# Fitting a nanobody to a DUF4878 protein

Leucines beside charged side chains pose a double problem: a binder must cover the hydrocarbon while leaving the charges paired or solvated. This site, on a DUF4878 domain-containing protein from Porphyromonas, offered both.

Target: MKRWKIGAALFAAALMAGCSSSGPKDAVKNFSENMAKQKYEEAKKYCTERTNKLVDLYGALGGEAKPNYKFTFIKDSIVEKEAWVTYLDFEDDTTTVHVVNIDNKWLVDEAIGK

Starting nanobody: ELQLVESGGGLVQAGGSLTVSCAASGDIFGLILMGWSRQAPGKERELVAEIRLSGKTRYADTVKGRFTISRDNAKNTLYLQMNSLKPEDTAMYYCAALQDRDGERTNHWGQGTQVTVSG

All structures and outcomes here were computational predictions, not measurements. Numbering runs sequentially along each chain, without an antibody scheme.

Initially, the binder's framework residues Ser37, Leu47 and Trp109 together covered target Leu57, Ala60 and Leu61, while CDR3 reached target Arg50, Lys53 and Leu54. Each variant added mutations to the parent, the best nanobody so far.

## Met98 and Tyr105

Methionine in place of Leu98 and tyrosine in place of Arg105 were examined. Predicted binding was essentially unaffected, and the parent stayed. Met98 additionally reached target Leu57 and Ile112, but Tyr105 lost arginine's hydrogen bonds to the target backbone. The changes may have cancelled.

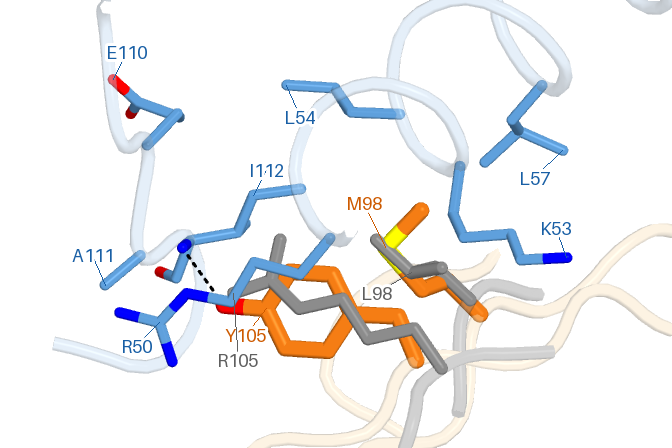
Met98 and Tyr105 (orange) and the old side chains (gray) near target Arg50, Lys53 and Leu54 (blue). In every panel, a dashed line is a polar contact in that particular model; some don't hold up in repeat predictions, and the text doesn't count them.

## Met50 and Trp98

With methionine in place of Glu50 and tryptophan in place of Leu98, the binder was predicted to fall far below the parent. No reliable complex emerged. Methionine could not reproduce glutamate's hydrogen bond to target Tyr58, and tryptophan may have crowded target Lys53 and Leu54.

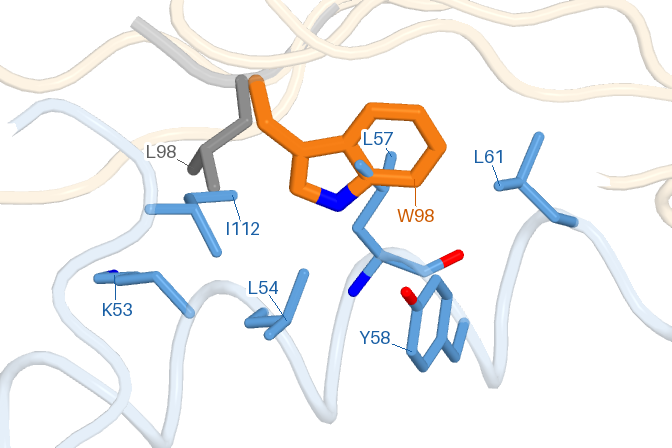
Trp98, overlaid on the parent's pose, near target Lys53 and Leu54.

## Ile98 and Asp105

Predicted affinity with isoleucine in place of Leu98 and aspartate in place of Arg105 declined sharply. The binder's placement became uncertain. Arginine had donated hydrogen bonds to the backbone of target Arg50 and Glu110, which a carboxylate cannot do, though isoleucine's branching may also have mattered.

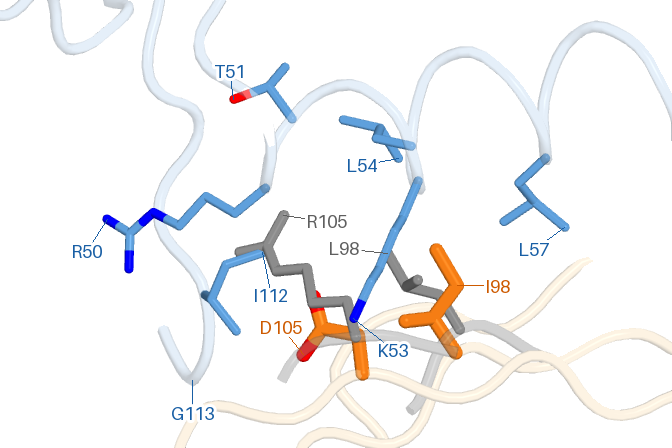
Ile98 and Asp105 with target Arg50, Lys53 and Leu54.

## Leu96 and Trp103

Leucine in place of Ala96 and tryptophan in place of Gly103 were tried. Predicted binding was greatly diminished, with no dependable arrangement. Alanine had grazed target Leu57 and Leu61, and glycine target Arg50, so either position may have lacked room.

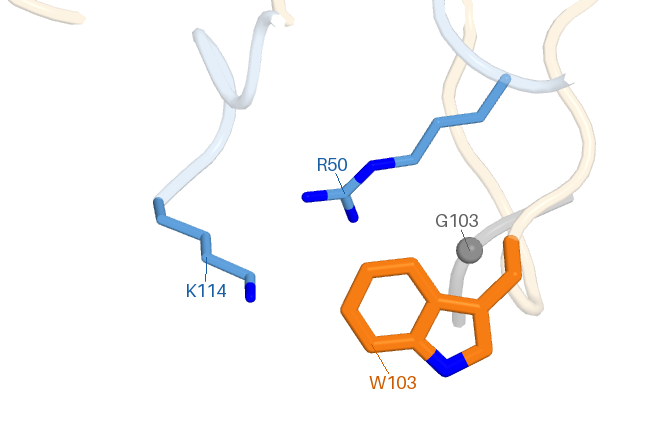
Trp103, overlaid on the parent's pose, with target Arg50 and Lys114.

## Asp33 and Lys105

With aspartate in place of Leu33 and lysine in place of Arg105, the modelled binder greatly underperformed the parent. Its docking was unresolved. Aspartate put charge where leucine had met target Ile112, and lysine perhaps could not replace arginine's spread of hydrogen bonds.

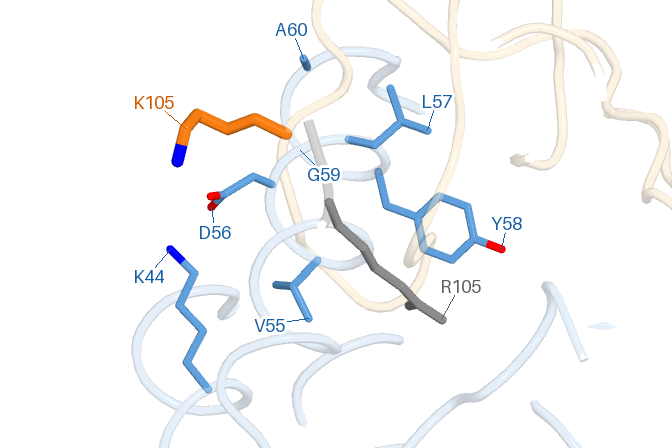
Lys105, overlaid on the parent's pose, with target Asp56, Leu57 and Tyr58.

## Phe105 and Ser106

Predicted affinity with phenylalanine in place of Arg105 and serine in place of Thr106 improved, and both were kept. Phe105 gave up the backbone hydrogen bonds but lay against target Arg50, Lys53 and Glu110. A neutral ring plausibly suited their hydrocarbon stems while relieving repulsion from Arg50. Binder Ser37 and Gly103 also gained hydrogen bonds to target Leu61 and Arg50, respectively. Position 106 made no lasting contact, but its contribution was not isolated.

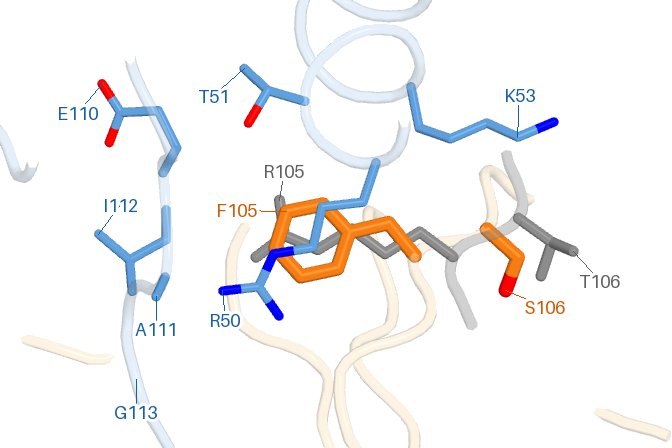
Phe105 and Ser106 with target Arg50, Lys53 and Glu110.

## Gln53 and Trp107

Glutamine in place of Leu53 and tryptophan in place of Asn107 were examined. Predicted binding fell steeply, leaving no trustworthy complex. Asn107 had hydrogen-bonded to the backbone of target Lys53, a fit that bulky tryptophan may have spoiled. Binder Leu53 had only brushed target Gly113.

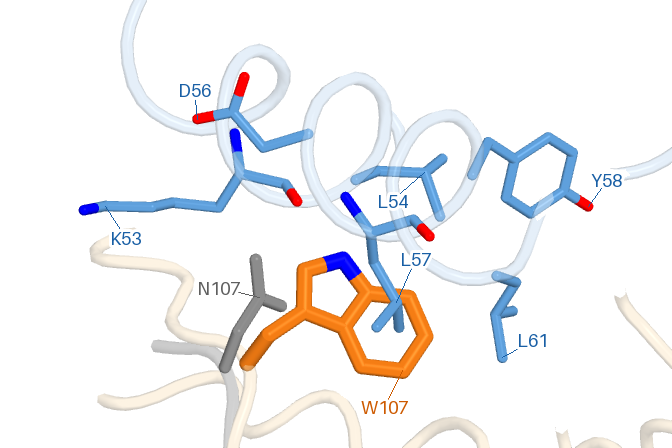
Trp107, overlaid on the parent's pose, near target Lys53 and Leu57.

## Ile30 and Tyr102

With isoleucine in place of Gly30 and tyrosine in place of Asp102, the binder was predicted to outperform the parent, and replaced it. Neither position steadily touched the target before or after, and binder Arg52 lost a hydrogen bond to target Tyr58. The contacts did not explain the gain.

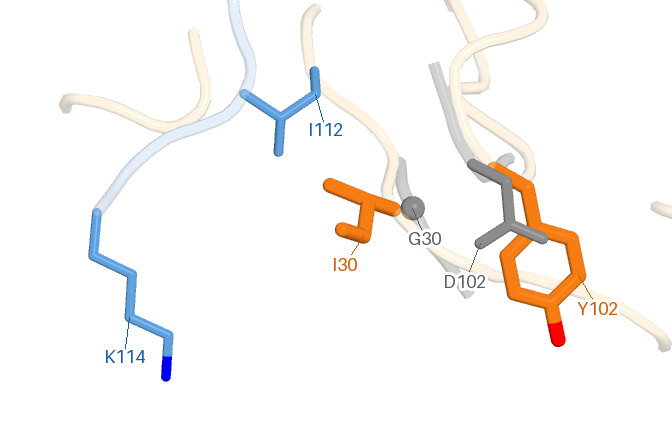
Ile30 and Tyr102 with target Ile112 and Lys114.

## Lys98 and Arg105

Predicted affinity with lysine in place of Leu98 and arginine in place of Phe105 dropped far below the parent's. No clear binding geometry remained. Both original side chains had rested against target Lys53, so adding positive charges there probably brought repulsion.

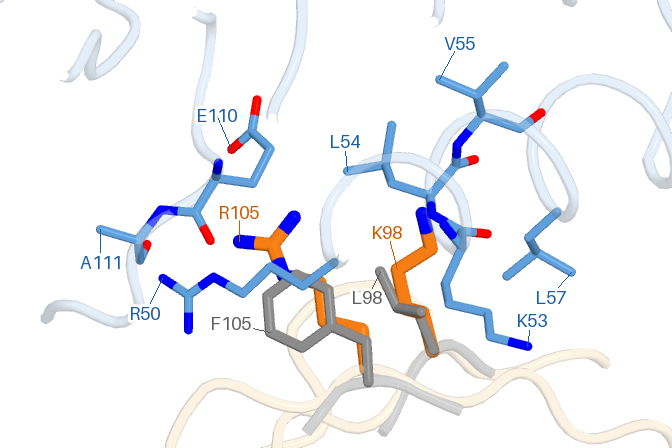
Lys98 and Arg105, overlaid on the parent's pose, near target Arg50 and Lys53.

## Phe30 and Asp33

Phenylalanine in place of Ile30 and aspartate in place of Leu33 were tested. Predicted binding was much weaker, and the complex uncertain. Leu33 had by now settled against target Leu57. This second setback involving Asp33 suggested that charge was unwelcome there, although it was never tested alone.

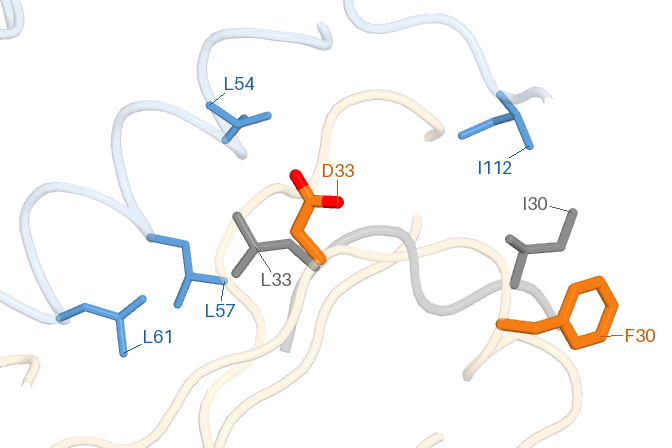
Phe30 and Asp33, overlaid on the parent's pose, with target Leu57 and Ile112.

## Phe59 and Ile105

With phenylalanine in place of Tyr59 and isoleucine in place of Phe105, the modelled binder trailed the parent badly. Ile105 retained contact with target Lys53 but lost Arg50 and Glu110, and binder Gly103 lost its hydrogen bond. Position 59 had no stable contact either way. A branched side chain perhaps covered less than a flat ring, though Phe59 could have acted indirectly.

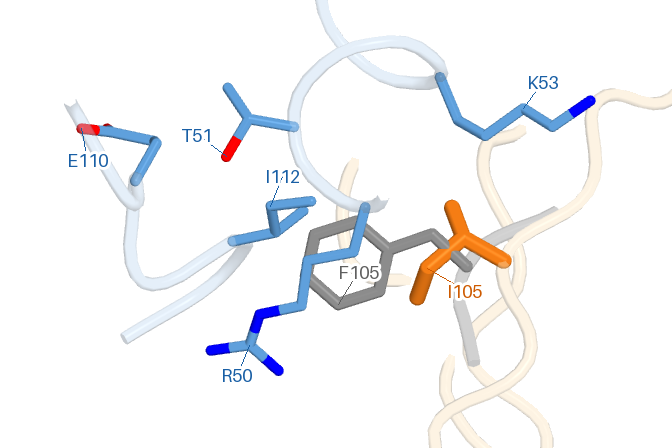
Ile105 with target Arg50, Lys53 and Glu110.

## Thr50 and Glu100

Predicted affinity with threonine in place of Glu50 and glutamate in place of Asp100 rose, giving a new parent. Aspartate had lacked a steady partner, whereas glutamate, one carbon longer, formed a salt bridge with target Arg50. Binder position 50 touched the target only lightly before and after. Elsewhere, binder Arg58 paired with target Asp89, and binder Leu47 gained contact with target Tyr58 and a backbone hydrogen bond to Gly62. Either mutation could have helped.

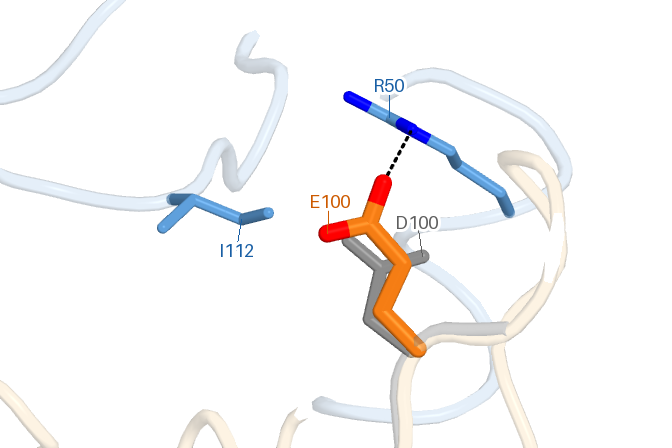
Glu100 with target Arg50 and Ile112.

## His32 and Leu97

Histidine in place of Ile32 and leucine in place of Ala97 were examined. Computed binding was severely diminished, without a credible placement. The original residues had merely skimmed target Glu110 and Leu57, respectively, so contacts explained little; added bulk may have disturbed the loops.

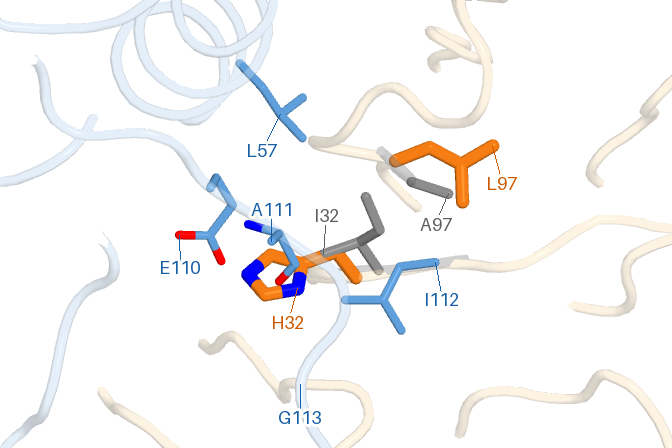
His32 and Leu97, overlaid on the parent's pose, with target Leu57 and Glu110.

## Glu58 and Ile96

With glutamate in place of Arg58 and isoleucine in place of Ala96, the binder was predicted to fare far worse than the parent. It could not be positioned reliably. Charge reversal probably turned the salt bridge with target Asp89 into repulsion, while position 96 again gained bulk near the target's leucines.

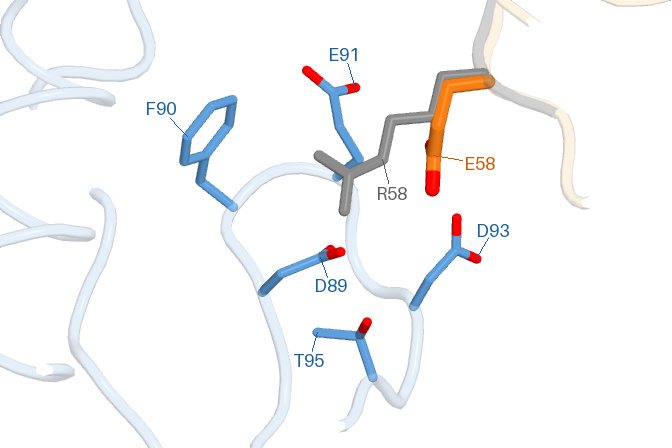
Glu58, overlaid on the parent's pose, near target Asp89 and Glu91.

## Asp100 and Tyr105

Predicted affinity with aspartate in place of Glu100 and tyrosine in place of Phe105 hardly departed from that of the parent, which was retained. The salt bridge moved from target Arg50 to Lys114. Tyr105 still lay against target Arg50 and Lys53 and hydrogen-bonded to the backbone of Glu110, suggesting that either ring could serve.

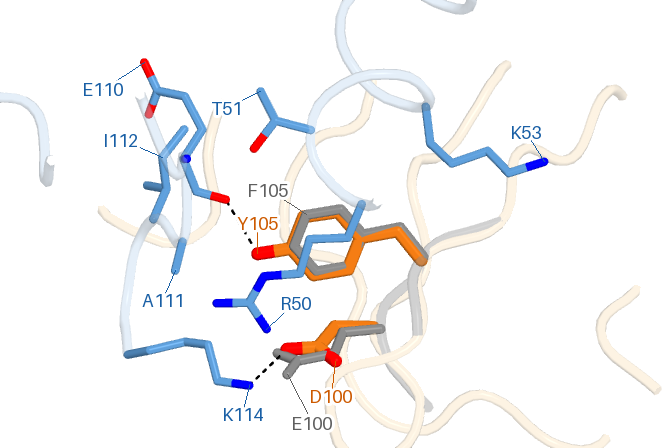
Asp100 and Tyr105 with target Arg50, Glu110 and Lys114.

## Gln33 and Arg107

Glutamine in place of Leu33 and arginine in place of Asn107 were tried. Predicted binding was greatly reduced, and the interface undefined. Arginine may have lost asparagine's hydrogen bond and repelled target Lys53, while glutamine added polarity where leucine had lightly met target Leu54 and Leu57.

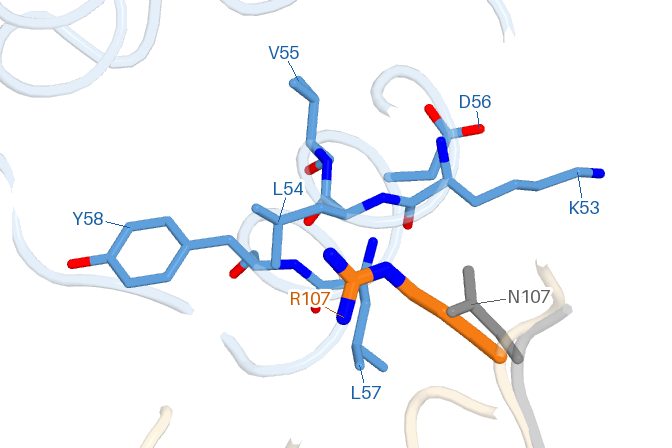
Arg107, overlaid on the parent's pose, near target Lys53 and Leu57.

## What the predictions favored

The best design carried Ile30, Thr50, Glu100, Tyr102, Phe105 and Ser106. It was predicted to bind far better than the starting nanobody, through a confidently modelled interface.

Final nanobody: ELQLVESGGGLVQAGGSLTVSCAASGDIFILILMGWSRQAPGKERELVATIRLSGKTRYADTVKGRFTISRDNAKNTLYLQMNSLKPEDTAMYYCAALQERYGEFSNHWGQGTQVTVSG

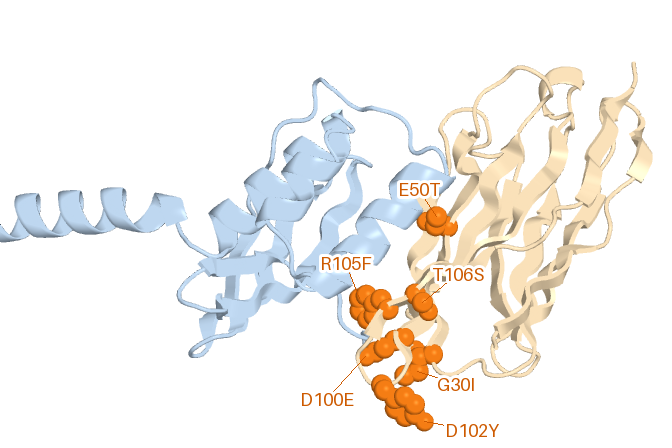
The final complex, with the target pale blue, the binder pale orange and mutated side chains as orange spheres.

The predictions favored nonpolar cover for the target's helical leucines, supplied by binder Leu47, Leu98 and Trp109, with compact Ser37 and Asn107 hydrogen-bonding to the target backbone. Around target Arg50 and Lys53, they favored an aromatic ring at binder position 105, an acid at 100 and glycine at 103. Complementary charges completed the interface: binder Lys56 and Arg58 faced target Asp89, and binder Asp61 faced target Lys66.

They disfavored variants with extra bulk at binder positions 96, 97, 103 or 107, polar residues at 33, an acid at 58, or tryptophan, isoleucine or lysine at 98. Because mutations came in pairs, each of these preferences remained an inference.